Substitutions in a nanobody designed against a recombinase

The target is a Eubacteriales protein containing a resolvase/invertase-type recombinase catalytic domain. Its site combines strand residues, an adjoining loop and a helical surface bearing acidic and hydrophobic side chains.

Target sequence: MSKKNKKLMCAVYLSVDAPDKEIQEKEEKQFRYIKDYCKGNGLKIVKSYHRAGLSRCEMQKHFVELARQIEVGELQAVVIANSRYISCGVYDLYMKVGRIAAAGGKVYSVDEGLLELPIQ

Starting nanobody sequence: QVQLVETGGGSVQAGDSLTLSCAASERISRFLMLGWYRQVPGKEREPVAALKRLDGSTNYADSVEGRFTISRDNAKNTMYLRMSSLKPEDTAVYYCAASHSYNEDDEYEYWGQGTQVTVSS

A model of the two together, with the target as the first chain:
């Protein structure tokens, strides 16, 4: 048995680009996609969030709150479907991933695997 | 700044039906969890019904199963609790609740002010 059997507590962050009437269905599909990944990777989903009506830049406040929860031990990871859904540019992506890493957490992307950035 | 406002409470007789409404200040589709709770004075607030969007489930307290139905209408920006076959035991203050996030502990971020339902024998 690996250390991964000690299931990391994670939050799922859902973000889709779709017309309003399609958002609900696409978020449900994205959730199932992420849930399957979590089962195979020792991740226990304890919370789920979605971008709702925020732009990708505006969702930064959700990552601030996720980092806070990681700092206090409520979560250990954030799981997304793909990095393109959580940022409005490469710098914004690095800031979000870096904030989670600085809090002691990890960002997993189903499409890309563990997102690691230099944190020194 | 999310606001939830319950309407539709009142006094009815045992066996009657009543539908509660909960209007949201933002689109109801933006919530991942929707729920109804009730509280009898001197007792803890208890869950009545929940709608959890991501897994498509609805859940009901055993005491209301088969009599109450939670639903939503995205176009009207409203969720509902249809209560049928009401009993005096259903007398309580009913609260709607909602959350932009889903969690296993059923913790809701936003709560309405409550509406009184009184069921006379």
């Amino acid at each position: 048995m690996s250390k991964k059997n000690k299931k990391l507590m994670c939050a799922v962050y859902l973000s889709v680009d779709a017309p309003d009437k399609e958002i609900q269905e696409k978020e449900e599909k994205q959730f199932r996609y992420i849930k399957d990944y979590c089962k195979g990777n020792g991740l226990k989903i304890v919370k789920s969030y979605h971008r709702a009506g925020l732009s990708r830049c505006e969702m930064q406040k959700h990552f601030v709150e996720l980092a806070r929860q990681i700092e206090v031990g409520e979560l250990q990871a954030v799981v997304i479907a793909n990095s393109r859904y959580i940022s409005c540019g490469v710098y914004d992506l690095y800031m979000k991933v870096g904030r989670i890493a600085a809090a002691g957490g990890k960002v997993y992307s189903v499409d890309e695997g563990l997102l690691e950035l230099p944190i020194q | 700044q999310v606001q939830l406002v319950e309407t539709g409470g009142g006094s009815v007789q045992a066996g009657d039906s009543l539908t509660l409404s909960c209007a949201a200040s933002e689109r109801i589709s933006r919530f991942l969890m929707l729920g109804w709770y009730r509280q009898v004075p001197g007792k803890e607030r208890e869950p009545v019904a929940a709608l959890k969007r991501l897994d498509g489930s609805t859940n009901y307290a055993d005491s209301v199963e088969g009599r109450f139905t939670i639903s939503r209408d995205n176009a009207k920006n409203t969720m509902y609790l249809r209560m049928s076959s009401l009993k005096p035991e259903d007398t309580a203050v009913y609260y709607c609740a909602a959350s932009h996030s889903y969690n296993e502990d059923d913790e809701y971020e936003y709560w309405g002010q409550g509406t009184q339902v009184t069921v006379s024998s």

All structures and effects on binding are computed predictions, not measurements. Numbering is sequential along each chain, and substitutions are always in the binder. Each mutant is made from and compared with the reference, the best design so far.

1. Changing serine 101 to glycine in CDR3 makes predicted affinity fall sharply. The serine rests against target Tyr49, whereas the mutant cannot be placed reliably on the target. Glycine may both remove that packing and loosen the loop.

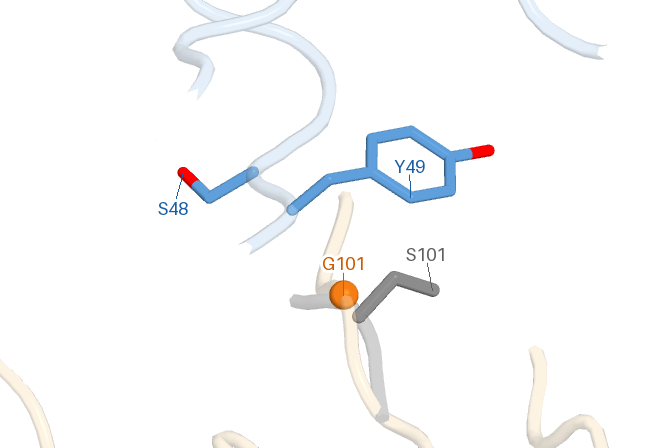
Serine 101 to glycine near target Ser48 and Tyr49, with the old side chain gray, the new orange and target residues blue. Throughout, dashed lines are the polar contacts of just the one model drawn; the discussion ignores those that don't recur across predictions.

2. With leucine 54 to tryptophan in CDR2 and tyrosine 102 to phenylalanine in CDR3, the modelled interface deteriorates greatly. In the reference, Leu54 meets target Leu14 and Phe31, while Tyr102 touches target Ser48 and hydrogen-bonds to it backbone to backbone. The mutant has no dependable binding geometry, and neither substitution can be singled out.

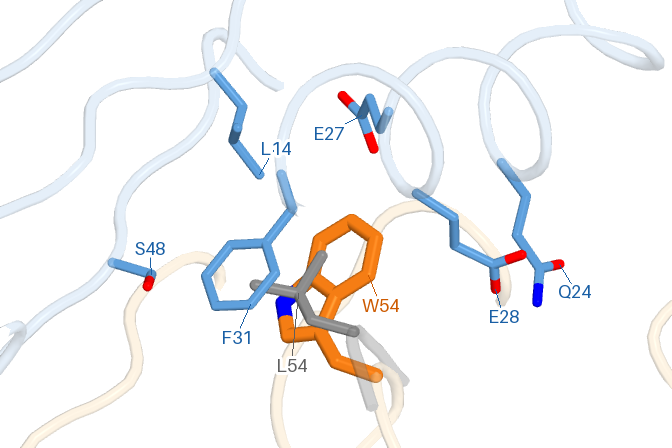
Leucine 54 to tryptophan near target Leu14 and Phe31.

3. Tyrosine 102 to tryptophan gives a far better predicted binder, which becomes the reference. The backbone bond to target Ser48 persists, and packing now extends along target Ile45, Val46, Lys47 and Ser48. The larger indole ring probably covers this strand more fully.

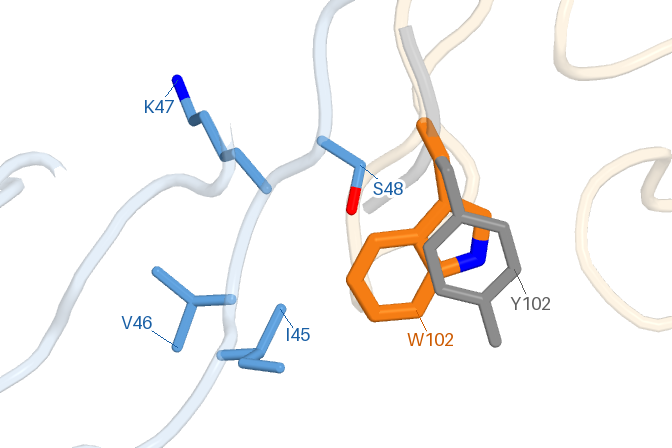
Tyrosine 102 to tryptophan beside target Ile45 through Ser48.

4. Aspartate 55 to glutamate in CDR2, together with serine 101 to threonine, raises predicted affinity, and both are carried forward. Asp55 has no stable partner, but the longer glutamate reaches target Lys35 to form a salt bridge. Thr101 keeps the contact with target Tyr49. The bridge is a plausible contributor, although the two effects are not separated.

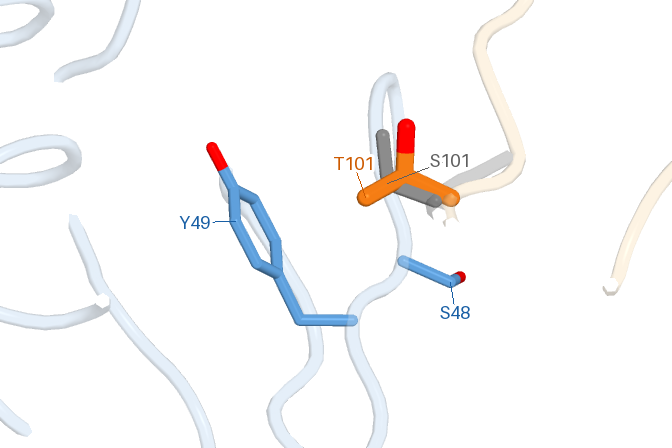
Serine 101 to threonine beside target Ser48 and Tyr49.

5. Combining threonine 101 to glutamine with tryptophan 102 to leucine weakens the modelled interaction. Gln101 still touches target Tyr49. Leu102 retains the backbone bond to target Ser48 but gives up the tryptophan's packing along the strand, which seems the likelier cause.

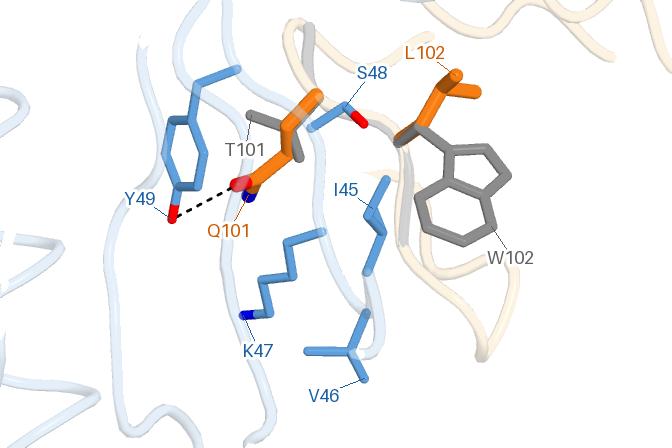
Threonine 101 to glutamine and tryptophan 102 to leucine along target Ile45 through Tyr49.

6. Leucine 34 to methionine in CDR1 and threonine 101 to tyrosine leave predicted affinity about level, so the reference stands. Neither residue at position 34 engages the target steadily. Tyr101 lies against target Tyr49 as threonine does, while binder Asn103 loses contact with target Lys47. Position 101 appears to have room for a ring.

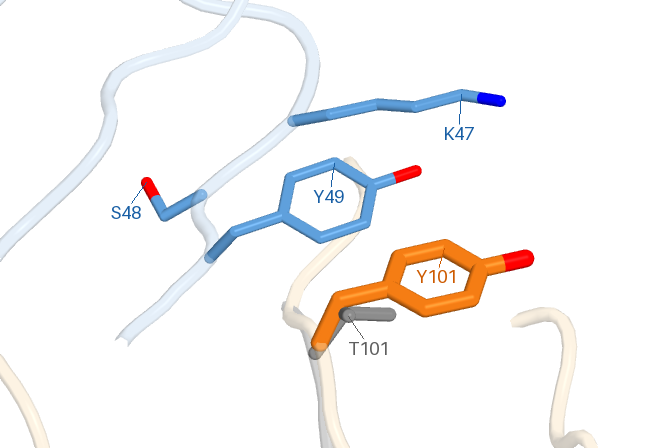
Threonine 101 to tyrosine near target Lys47, Ser48 and Tyr49.

7. Tryptophan 102 to phenylalanine yields a much poorer predicted binder. Phenylalanine keeps the backbone bond and packing at target Ser48 but no longer reaches target Ile45, Val46 or Lys47. This single substitution supports the inference that broad coverage of the strand matters more than aromatic character alone.

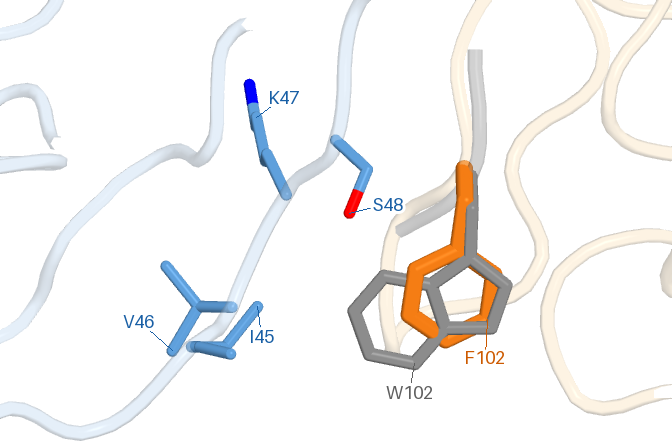
Tryptophan 102 to phenylalanine beside target Ile45 through Ser48.

8. With leucine 32 to phenylalanine in CDR1 and glutamate 104 to alanine in CDR3, the modelled interface deteriorates. Phe32 adds target Leu14 and Tyr49 to existing contacts with target Ser48 and His50, and binder Leu54 gains target Glu28. Ala104 keeps its packing and backbone bond with target Val46 but loses the salt bridge to target Lys44. The added packing brings no net benefit, and either substitution could be responsible.

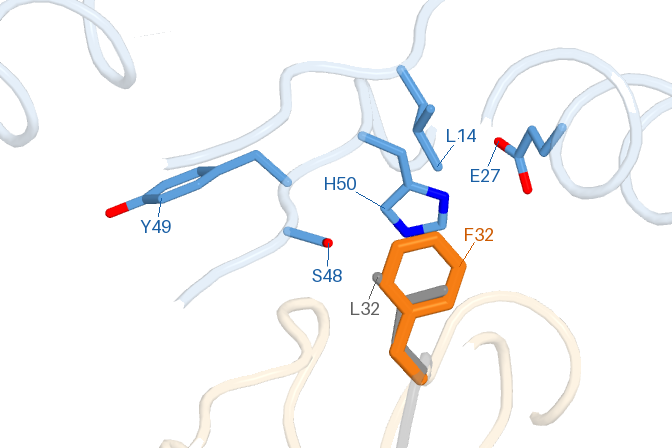
Leucine 32 to phenylalanine among target Leu14, Ser48, Tyr49 and His50.

9. Glutamate 104 to tyrosine lowers predicted affinity steeply. The contacts with target Val46 survive, but the bridge to target Lys44 disappears, as does the packing of binder Arg30 against target Ala52. A bulky ring may fit poorly here, so the lost charge need not be the cause.

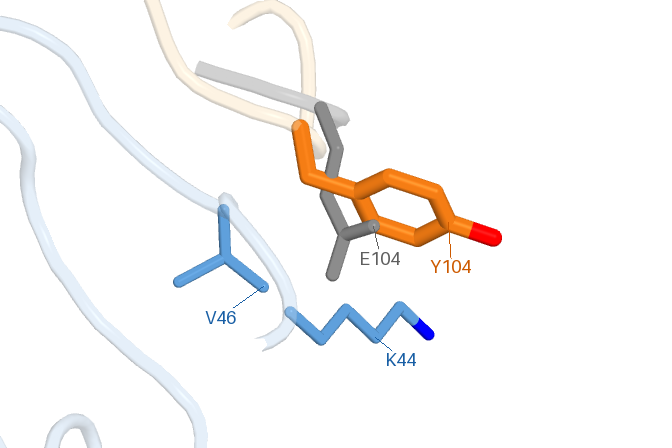
Glutamate 104 to tyrosine beside target Lys44 and Val46.

10. Pairing leucine 32 to methionine with glutamate 55 to aspartate makes the modelled interaction much weaker. Methionine touches target Ser48 and His50 just as leucine does, while the shorter aspartate drops the bridge to target Lys35. Reach at position 55 may matter, though a cost from the more flexible methionine cannot be excluded.

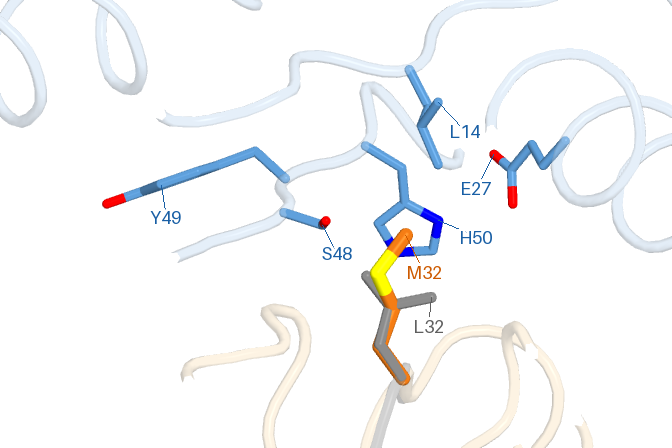
Leucine 32 to methionine near target Ser48 and His50.

11. Arginine 30 to valine in CDR1, with glutamate 104 to tyrosine, produces a far poorer predicted binder. Val30 preserves the backbone hydrogen bond to target His50 and the contact with target Ala52. Tyr104 again lacks the bridge to target Lys44, and binder Trp102 loses target Ile45. Since Tyr104 is damaging alone, the valine's effect is unresolved.

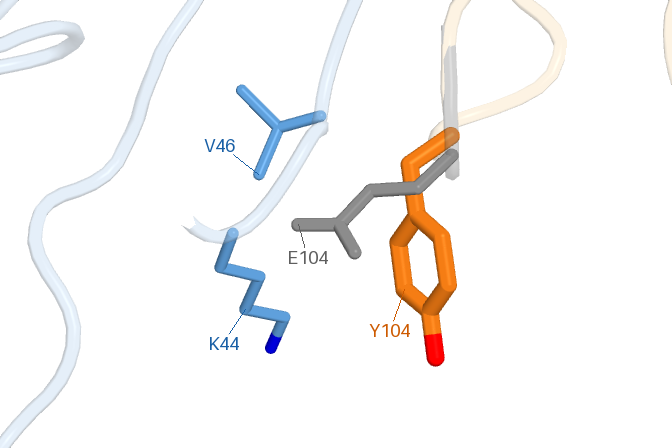
Glutamate 104 to tyrosine with target Lys44 and Val46.

12. With serine 29 to tyrosine in CDR1 and aspartate 105 to asparagine in CDR3, the modelled interface improves, and this mutant becomes the reference. Ser29 only grazes target Gln24 and His50, whereas Tyr29 lies across target Asp20, Ile23 and Gln24 and hydrogen-bonds to that aspartate. Binder Arg30 also gains a hydrogen bond to the backbone of target Ala52. Position 105 has no lasting contact in either form, so the tyrosine is the likelier, though unproven, source.

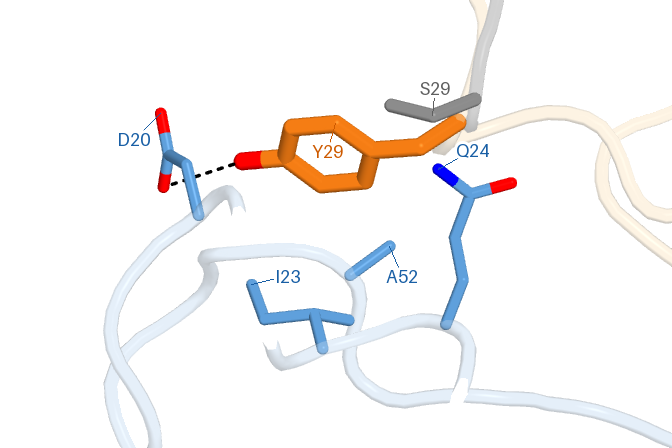
Serine 29 to tyrosine beside target Asp20, Ile23 and Gln24.

13. Phenylalanine 31 to valine in CDR1 and leucine 54 to methionine cause a large fall in predicted affinity. In the reference, binder Phe31 only brushes target His50, and Leu54 sits against target Leu14 and Phe31. The mutant's placement is too uncertain for contacts to explain the loss.

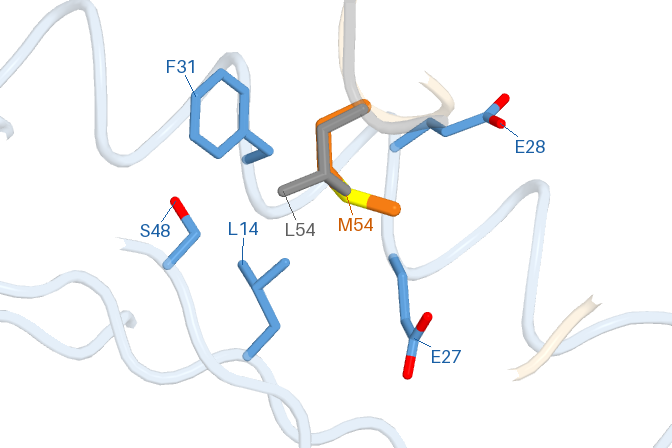
Leucine 54 to methionine near target Leu14 and Phe31.

14. Threonine 101 to aspartate weakens the modelled interaction. Contact with target Tyr49 remains, while packing against target Ala52 passes from binder Arg30 to binder Tyr29. These shifts offer no clear explanation, although partly burying a carboxylate beside an aromatic ring may be costly.

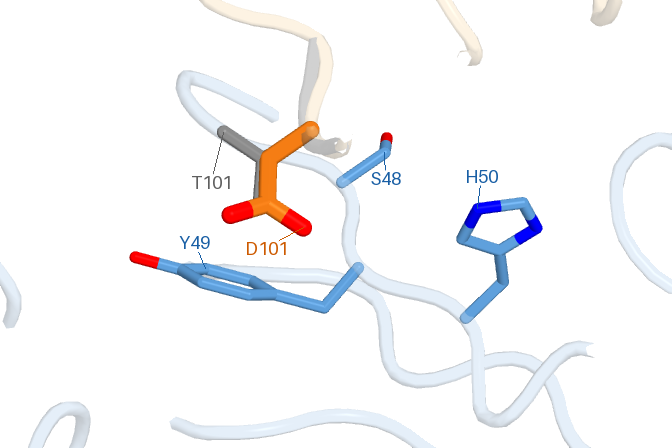
Threonine 101 to aspartate near target Ser48, Tyr49 and His50.

15. Glutamate 104 to arginine leaves the modelled interaction about as strong as before, and the reference is retained. The salt bridge gives way to a like charge near target Lys44, while the packing and backbone bond with target Val46 hold. The bridge therefore seems dispensable, perhaps when a long, flexible side chain takes its place.

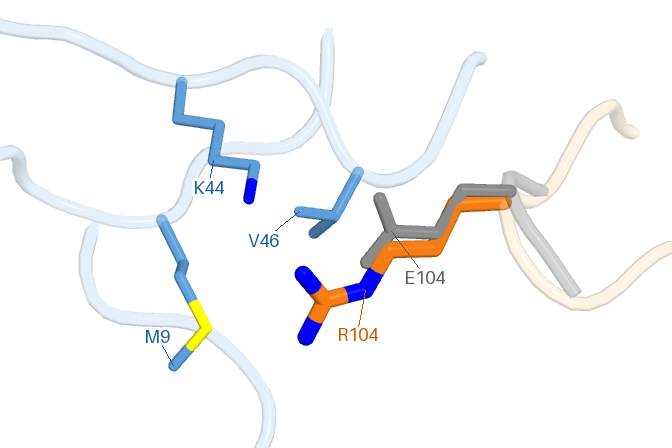
Glutamate 104 to arginine near target Met9, Lys44 and Val46.

16. Tyrosine 29 to glutamate plus glutamate 104 to glutamine gives a poorer predicted binder. Glu29 loses the helix contacts and only skims target His50, possibly repelled by target Asp20. Binder Arg30 loses its hydrogen bond to target Ala52. Gln104 keeps the contacts with target Val46 without the salt bridge, much as arginine does, which points toward position 29.

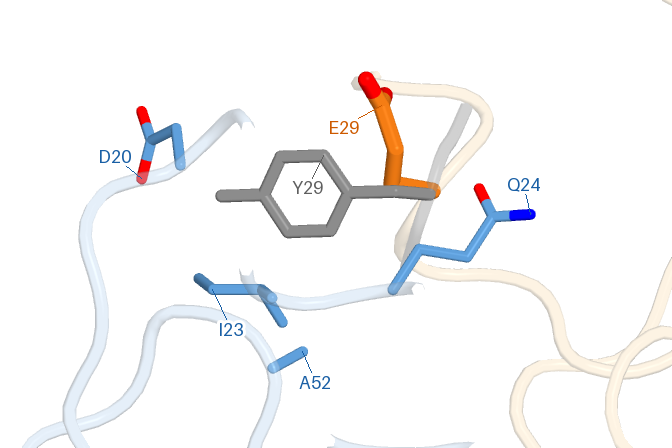
Tyrosine 29 to glutamate beside target Asp20, Ile23 and Gln24.

17. With arginine 27 to proline in CDR1 and leucine 54 to phenylalanine, predicted affinity falls. Phe54 adds packing against target Glu27 and Glu28, binder Arg53 gains polar bonds to target Gln24 and Glu28, and binder Glu55 meets target Phe31. However, proline removes the salt bridge to target Asp20, and binder Arg30 and His100 lose hydrogen bonds to target Ala52 and His50, respectively. These losses apparently outweigh the gains in CDR2.

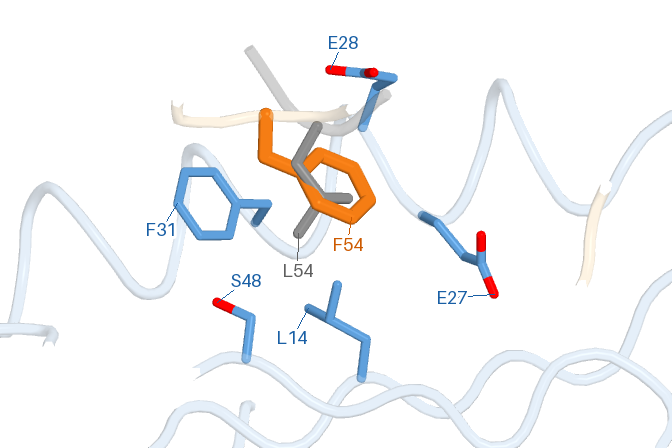
Leucine 54 to phenylalanine among target Leu14, Glu27, Glu28 and Phe31.

The best design overall is mutant 12, a far better predicted binder than the start, with a confidently modelled interface. It carries Tyr29, Glu55, Thr101, Trp102 and Asn105.

Final sequence: QVQLVETGGGSVQAGDSLTLSCAASERIYRFLMLGWYRQVPGKEREPVAALKRLEGSTNYADSVEGRFTISRDNAKNTMYLRMSSLKPEDTAVYYCAASHTWNENDEYEYWGQGTQVTVSS

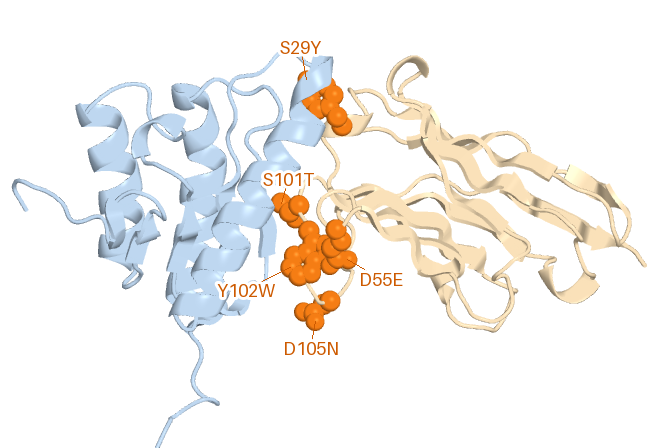
The final complex, with the target pale blue, the binder pale orange and side chains that differ from the start as orange spheres.

The predictions favor a binder whose CDR3 backbone pairs with target Val46 and Ser48, with tryptophan at position 102 covering that strand. At the target's helical surface they favor binder Tyr29, alongside binder Arg27 and Arg53, which bridge to target Asp20 and Glu27. Leucines at binder positions 32 and 54 supply hydrophobic packing, although alternatives appear only in paired substitutions. Glutamate is preferred to aspartate at 55, but its salt bridge is not among the final contacts. Position 101 suits a neutral residue such as threonine, and 104 accepts glutamate or arginine.

The predictions argue against smaller side chains at 102, glycine or aspartate at 101 and tyrosine at 104, and less directly against glutamate at 29 and proline at 27.